Designing a minibinder against a bacterial peroxiredoxin

A tryptophan on a loop near the start of the target chain is the most distinctive residue of this site, which also takes in part of a helix and a strand. The target is a bacterial thioredoxin-dependent peroxiredoxin, and its partner is a helical minibinder of 90 residues. All structures and binding outcomes here are computed; none is measured.

Target sequence: MVRWYMPIEFTLPDQDGNPVSTARYRGRRLIVFFYPAAMTAGCTAEACDFRDNYSSLQVAGYDLVGISPDPPARNKKFQDKEGLPFPLLSDQDHKVAELFGAWGPKMRYGKESTGLIRSTFVLGPDGEVEREYRKVKAKGHVARLTAEVGV

Starting binder: EKITKKEKKEFKELAKKYKRKYKEAKKDPKYKFSKEEKREFRRKFRRARRLIKKGASFMDLQAAFLKLYLLMMRMFKKRGFSFLKYLKSQ

Each variant is made from, and compared with, the best design so far, called the reference. Residues belong to the binder unless marked as the target's.

How does the Glu10Arg variant bind compared with the starting design? It is predicted to bind more tightly and becomes the reference. Glu10, in helix 1, has no steady target contact, whereas arginine lies against target Met6. Phe58 and Gln62 also settle against target Glu9, so the benefit may be partly indirect.

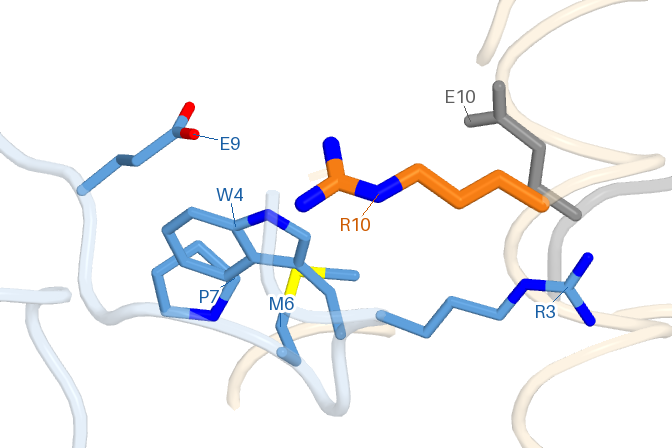
Glu10Arg near target Trp4, Met6 and Glu9, with the old side chain gray, the new one orange and target residues blue. Dashes in these pictures mark polar contacts in a single prediction; a bond that most other predictions lack is treated as absent in the text.

Is it fair to say that Gln62Arg, Tyr69Val, Leu70Val and Met73Tyr make a better binder? No, predicted binding is far worse, and the reference stays. In the original helix 3, Gln62 and Tyr69 hydrogen-bond to the backbone of target Glu9 and Val129, respectively, while Leu70 and Met73 cover that valine. The variant cannot be placed reliably, so its contacts are unknown and no single swap can be blamed.

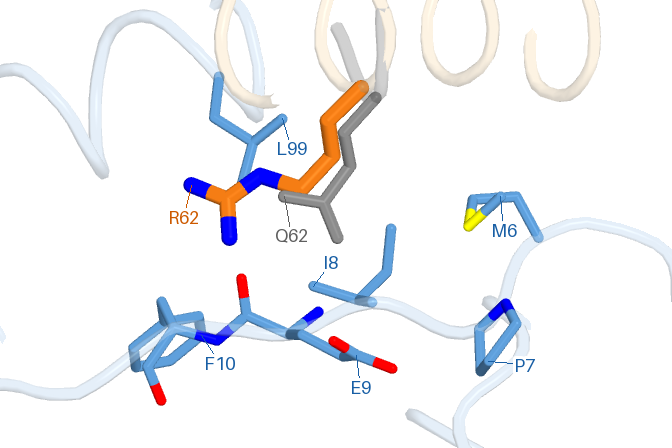
Gln62Arg, with the variant laid onto the reference pose, near target Ile8, Glu9 and Leu99.

Do Gln62Val and Leu87Thr reduce affinity? Yes, predicted affinity falls steeply, and both are dropped. Valine touches target Met6 but gives up glutamine's hydrogen bond to target Glu9 and its contact with target Leu99. In helix 4, residue 87 moves from target Tyr5 to target Trp4, gaining a backbone hydrogen bond. Losing the glutamine is a plausible cause, though the swaps are not separated.

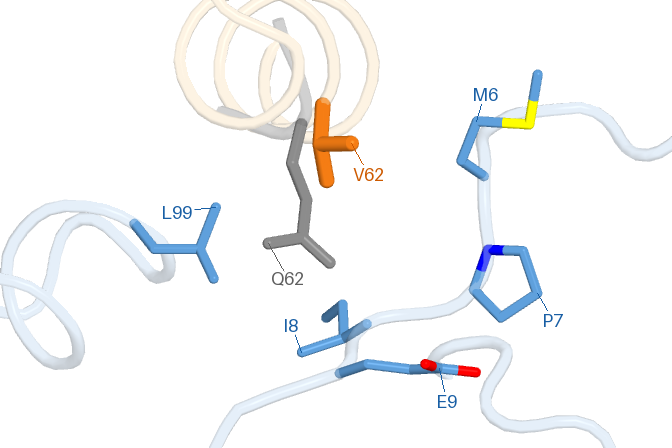
Gln62Val beside target Met6, Glu9 and Leu99.

Would the Lys67Arg variant be preferred over the reference? No, neither is predicted to bind better, and the reference stands. Lys67, in helix 3, makes no lasting contact, while arginine hydrogen-bonds to the backbone of target Glu98. The new bond may only repay the cost of displacing water.

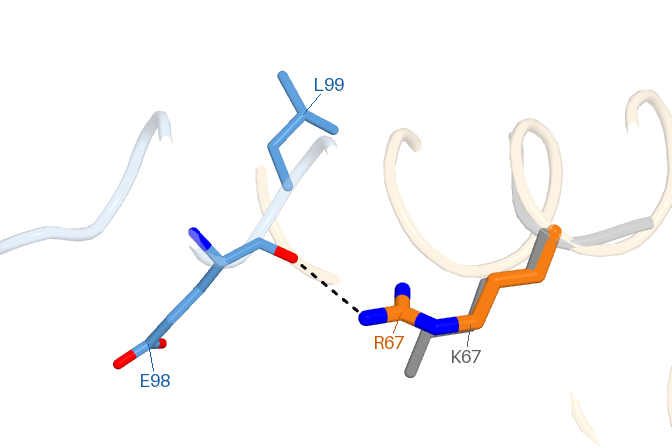
Lys67Arg beside target Glu98 and Leu99.

Are Phe11Trp, Lys17Leu, Phe45His and Lys67Arg likely to make the binder stickier? Yes, it is predicted to be stickier, and all four carry forward. In helix 1, Trp11 keeps phenylalanine's contact with target Met6, and Leu17 rests against target Trp4, where lysine only grazed target Arg3. Leu14 reaches that tryptophan too. Arg67 bonds to the backbone of target Glu98 and Leu99, while position 45, in helix 2, stays out of contact. Better nonpolar coverage of the loop may help, but the credit belongs to the group.

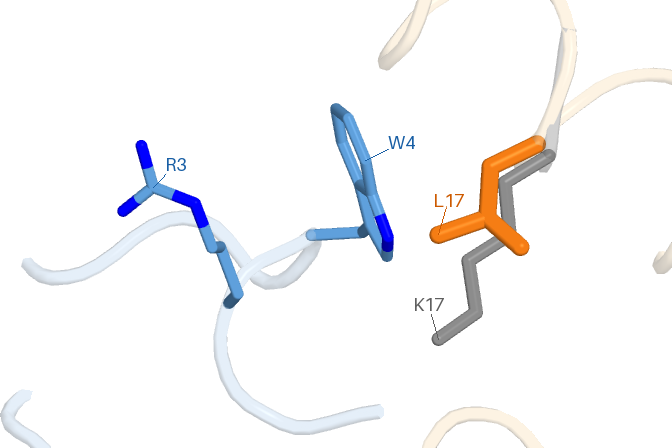
Lys17Leu beside target Arg3 and Trp4.

How does a variant with Glu1Met, Arg10Glu, Leu17Glu and Arg47Tyr compare? It is modelled to bind much as the reference does and is not kept. Glu17 meets target Trp4 as leucine did, suggesting that this contact does not require leucine. The other positions have no steady contact before or after; even Arg10 has lost its hold on target Met6 in this reference.

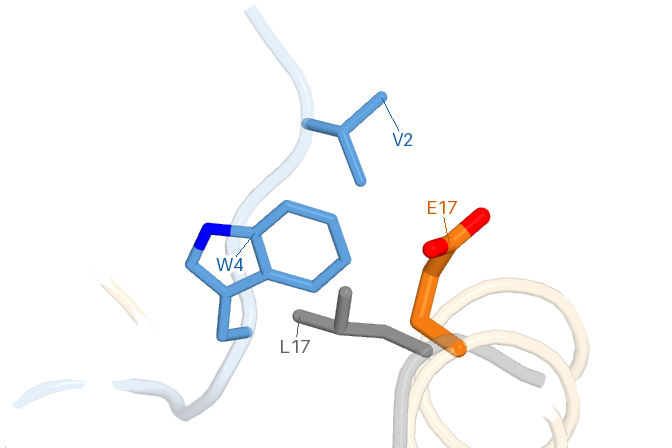
Leu17Glu beside target Val2 and Trp4.

Can the variant with Leu66Tyr and Gln90Gly be called a better binder? No, its computed binding is far worse, and it is discarded. Leu66, in helix 3, sits among target Ile8, Leu99 and Phe100. Tyrosine keeps these and adds target Val129, but Leu70 loses that valine, Met73 loses target Glu132 and Leu14 loses target Trp4. The larger, more polar ring may crowd the patch, although Gly90 also gives up the chain end's contact with target Met1.

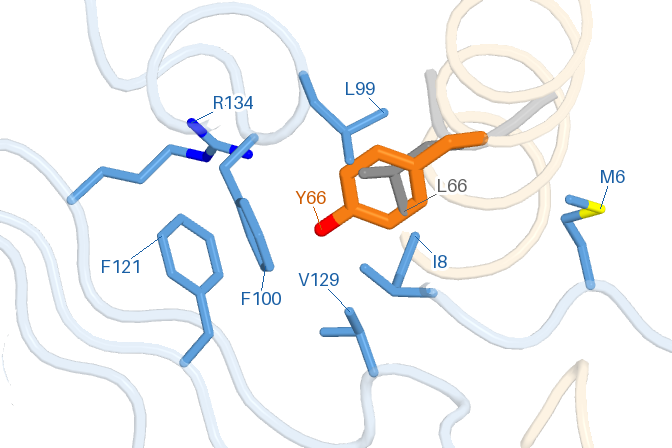
Leu66Tyr among target Ile8, Leu99, Phe100 and Val129.

Do Leu70Phe and Ser89Arg lower affinity? No, predicted affinity holds steady, and the reference is unchanged. Phe70 retains leucine's contact with target Val129 and extends to target Phe100, Phe121 and Glu132, while Leu66 loses target Phe100. Loop position 89 stays out of contact. There seems to be room for a ring at 70, but no net reward.

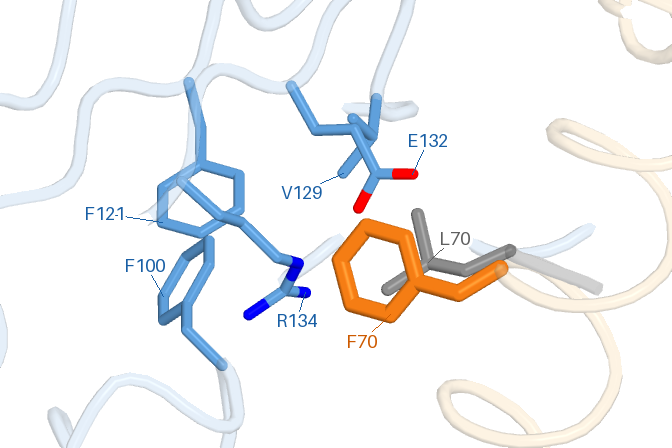
Leu70Phe among target Phe100, Phe121, Val129 and Glu132.

Would Ala63Leu, Leu66Val, Met73Arg and Leu84Met be preferred for engaging the target? No, the reference is predicted to bind far better and remains. Leu63 reaches target Glu98 and Leu99, where alanine only brushed the latter, but Val66 loses target Ile8 and Phe100. Arg73 leaves target Val129 and forms a salt bridge with target Glu132, close to the like charge of target Arg134. Residue 84 moves from target Glu128 to target Glu132. The pose shifts, and Tyr69 and Leu70 release target Val129, suggesting that the new contacts cannot replace the original fit.

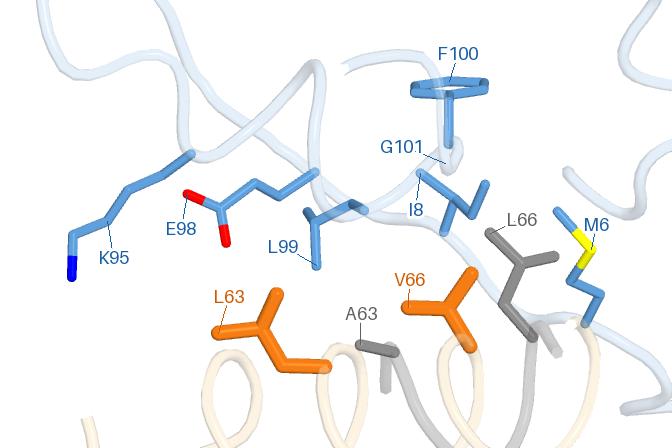
Leu66Val and Ala63Leu near target Ile8, Glu98, Leu99 and Phe100.

Is Tyr18Phe likely to make the binder stickier? No, binding is expected to be unchanged, and tyrosine stays. This helix 1 residue goes from skimming target Met6 to leaning on target Trp4, so its hydroxyl appears to matter little.

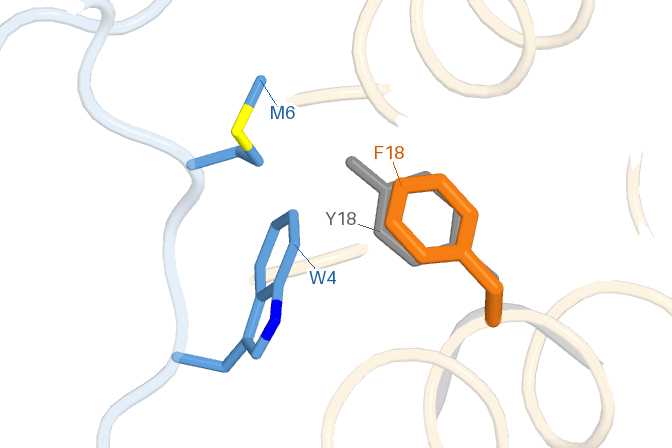
Tyr18Phe beside target Trp4 and Met6.

How does the Gln62Phe variant bind relative to the reference? It is predicted to bind far more weakly and is rejected. The ring touches target Met6, Ile8 and Leu99 but cannot make glutamine's hydrogen bond to the backbone of target Glu9. Phe58 also loses that glutamate, Leu66 loses target Phe100, and Lys77 nears the like-charged target Arg131. This lone swap isolates position 62, where glutamine probably helps hold the helix in register.

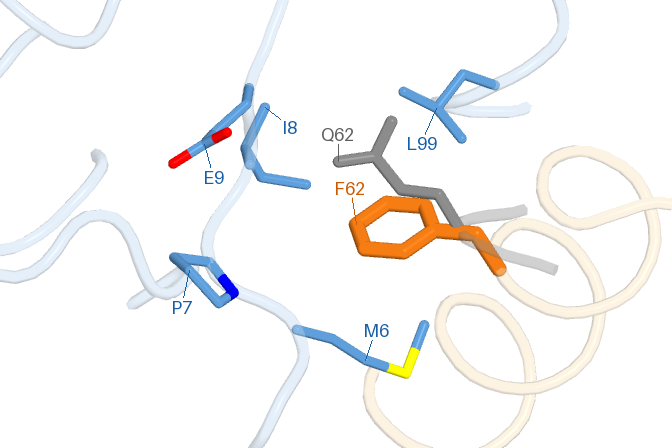
Gln62Phe among target Met6, Ile8, Glu9 and Leu99.

Is it fair to say that Leu68Val and Leu71His make a better binder? Yes, predicted binding improves, and this variant becomes the reference. Neither helix 3 position steadily touches the target before or after. Gln62 gains contact with target Met6, but the contacts do not clearly explain the improvement.

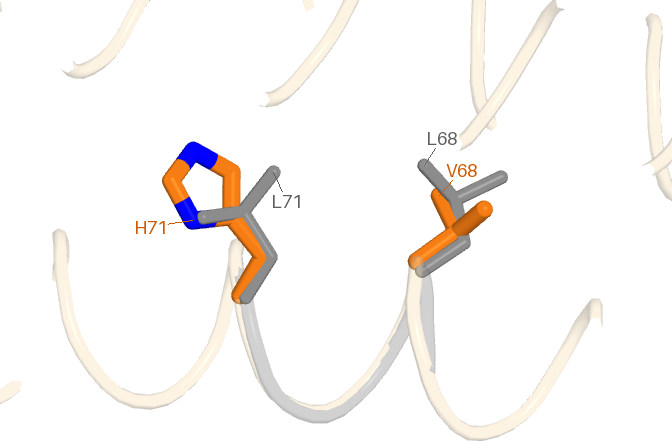
Leu68Val and Leu71His, with no target residue close enough to draw.

Do Lys6Glu and Lys32Gln reduce affinity? No, computed affinity is about the same, and neither is kept. Both positions, in helix 1 and a loop, remain off the interface, which may be why losing positive charge there matters little.

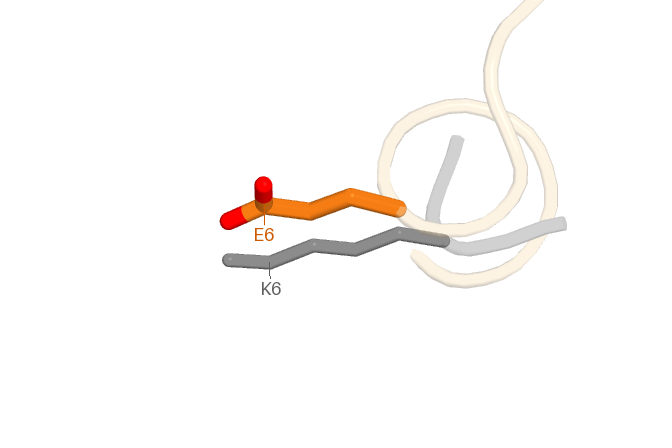
Lys6Glu, with no target residue close enough to draw.

Would the variant with Glu1Ser and Lys2Arg be preferred? No, it and the reference are predicted to bind about equally, so the reference stays. Neither the old nor the new side chains at this end of the binder engage the target.

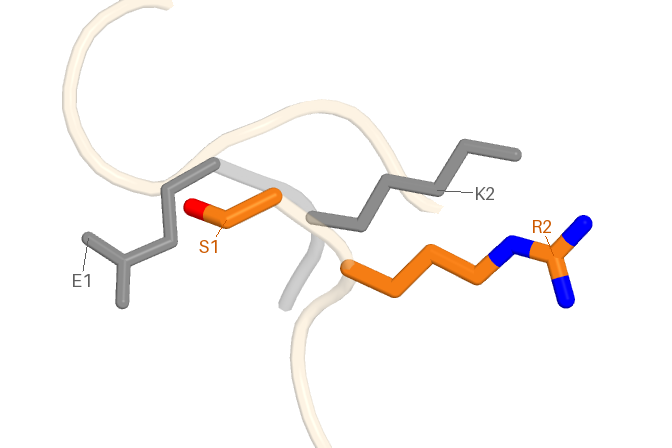
Glu1Ser and Lys2Arg, with no target residue close enough to draw.

Are Glu1Ser and Tyr18Phe together likely to make the binder stickier? No, modelled binding is essentially unchanged, and the pair is left out. Position 1 remains free of contact, and Phe18 just grazes target Met6, where tyrosine grazed target Tyr5 and Met6.

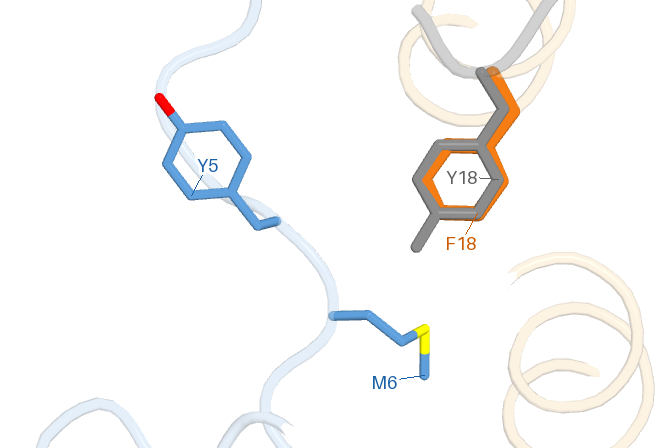
Tyr18Phe beside target Tyr5 and Met6.

The best design overall carries Glu10Arg, Phe11Trp, Lys17Leu, Phe45His, Lys67Arg, Leu68Val and Leu71His. It is predicted to bind far better than the start, with a confidently modelled interface.

Final binder: EKITKKEKKRWKELAKLYKRKYKEAKKDPKYKFSKEEKREFRRKHRRARRLIKKGASFMDLQAAFLRVYLHMMRMFKKRGFSFLKYLKSQ

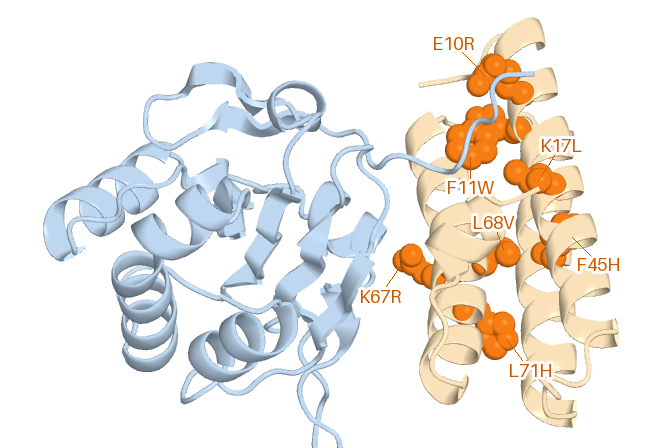
The final complex, with the target pale blue, the binder pale orange and side chains that differ from the start as orange spheres.

What does this target want from a binder? The predictions favor a helix 3 that combines well-fitted nonpolar side chains with hydrogen bonds to the target's backbone. Leu66 fits among target Ile8, Leu99 and Phe100, while Tyr69, Leu70 and Met73 surround target Val129. Gln62 bonds to target Glu9, Tyr69 to target Val129, and Arg67 to target Glu98 and Leu99, though that arginine brings no predicted gain alone. From helix 1, Trp11, Leu14 and Leu17 cover target Trp4, Tyr5 and Met6. Positive side chains add salt bridges, Arg74 with target Glu132 and Lys88 with target Asp126 and Glu128.

The predictions tolerate phenylalanine at 18 or 70 and glutamate at 17. They argue most clearly against replacing Gln62 and, on the evidence of combined swaps only, against resizing Leu66 or disturbing the cluster around target Val129.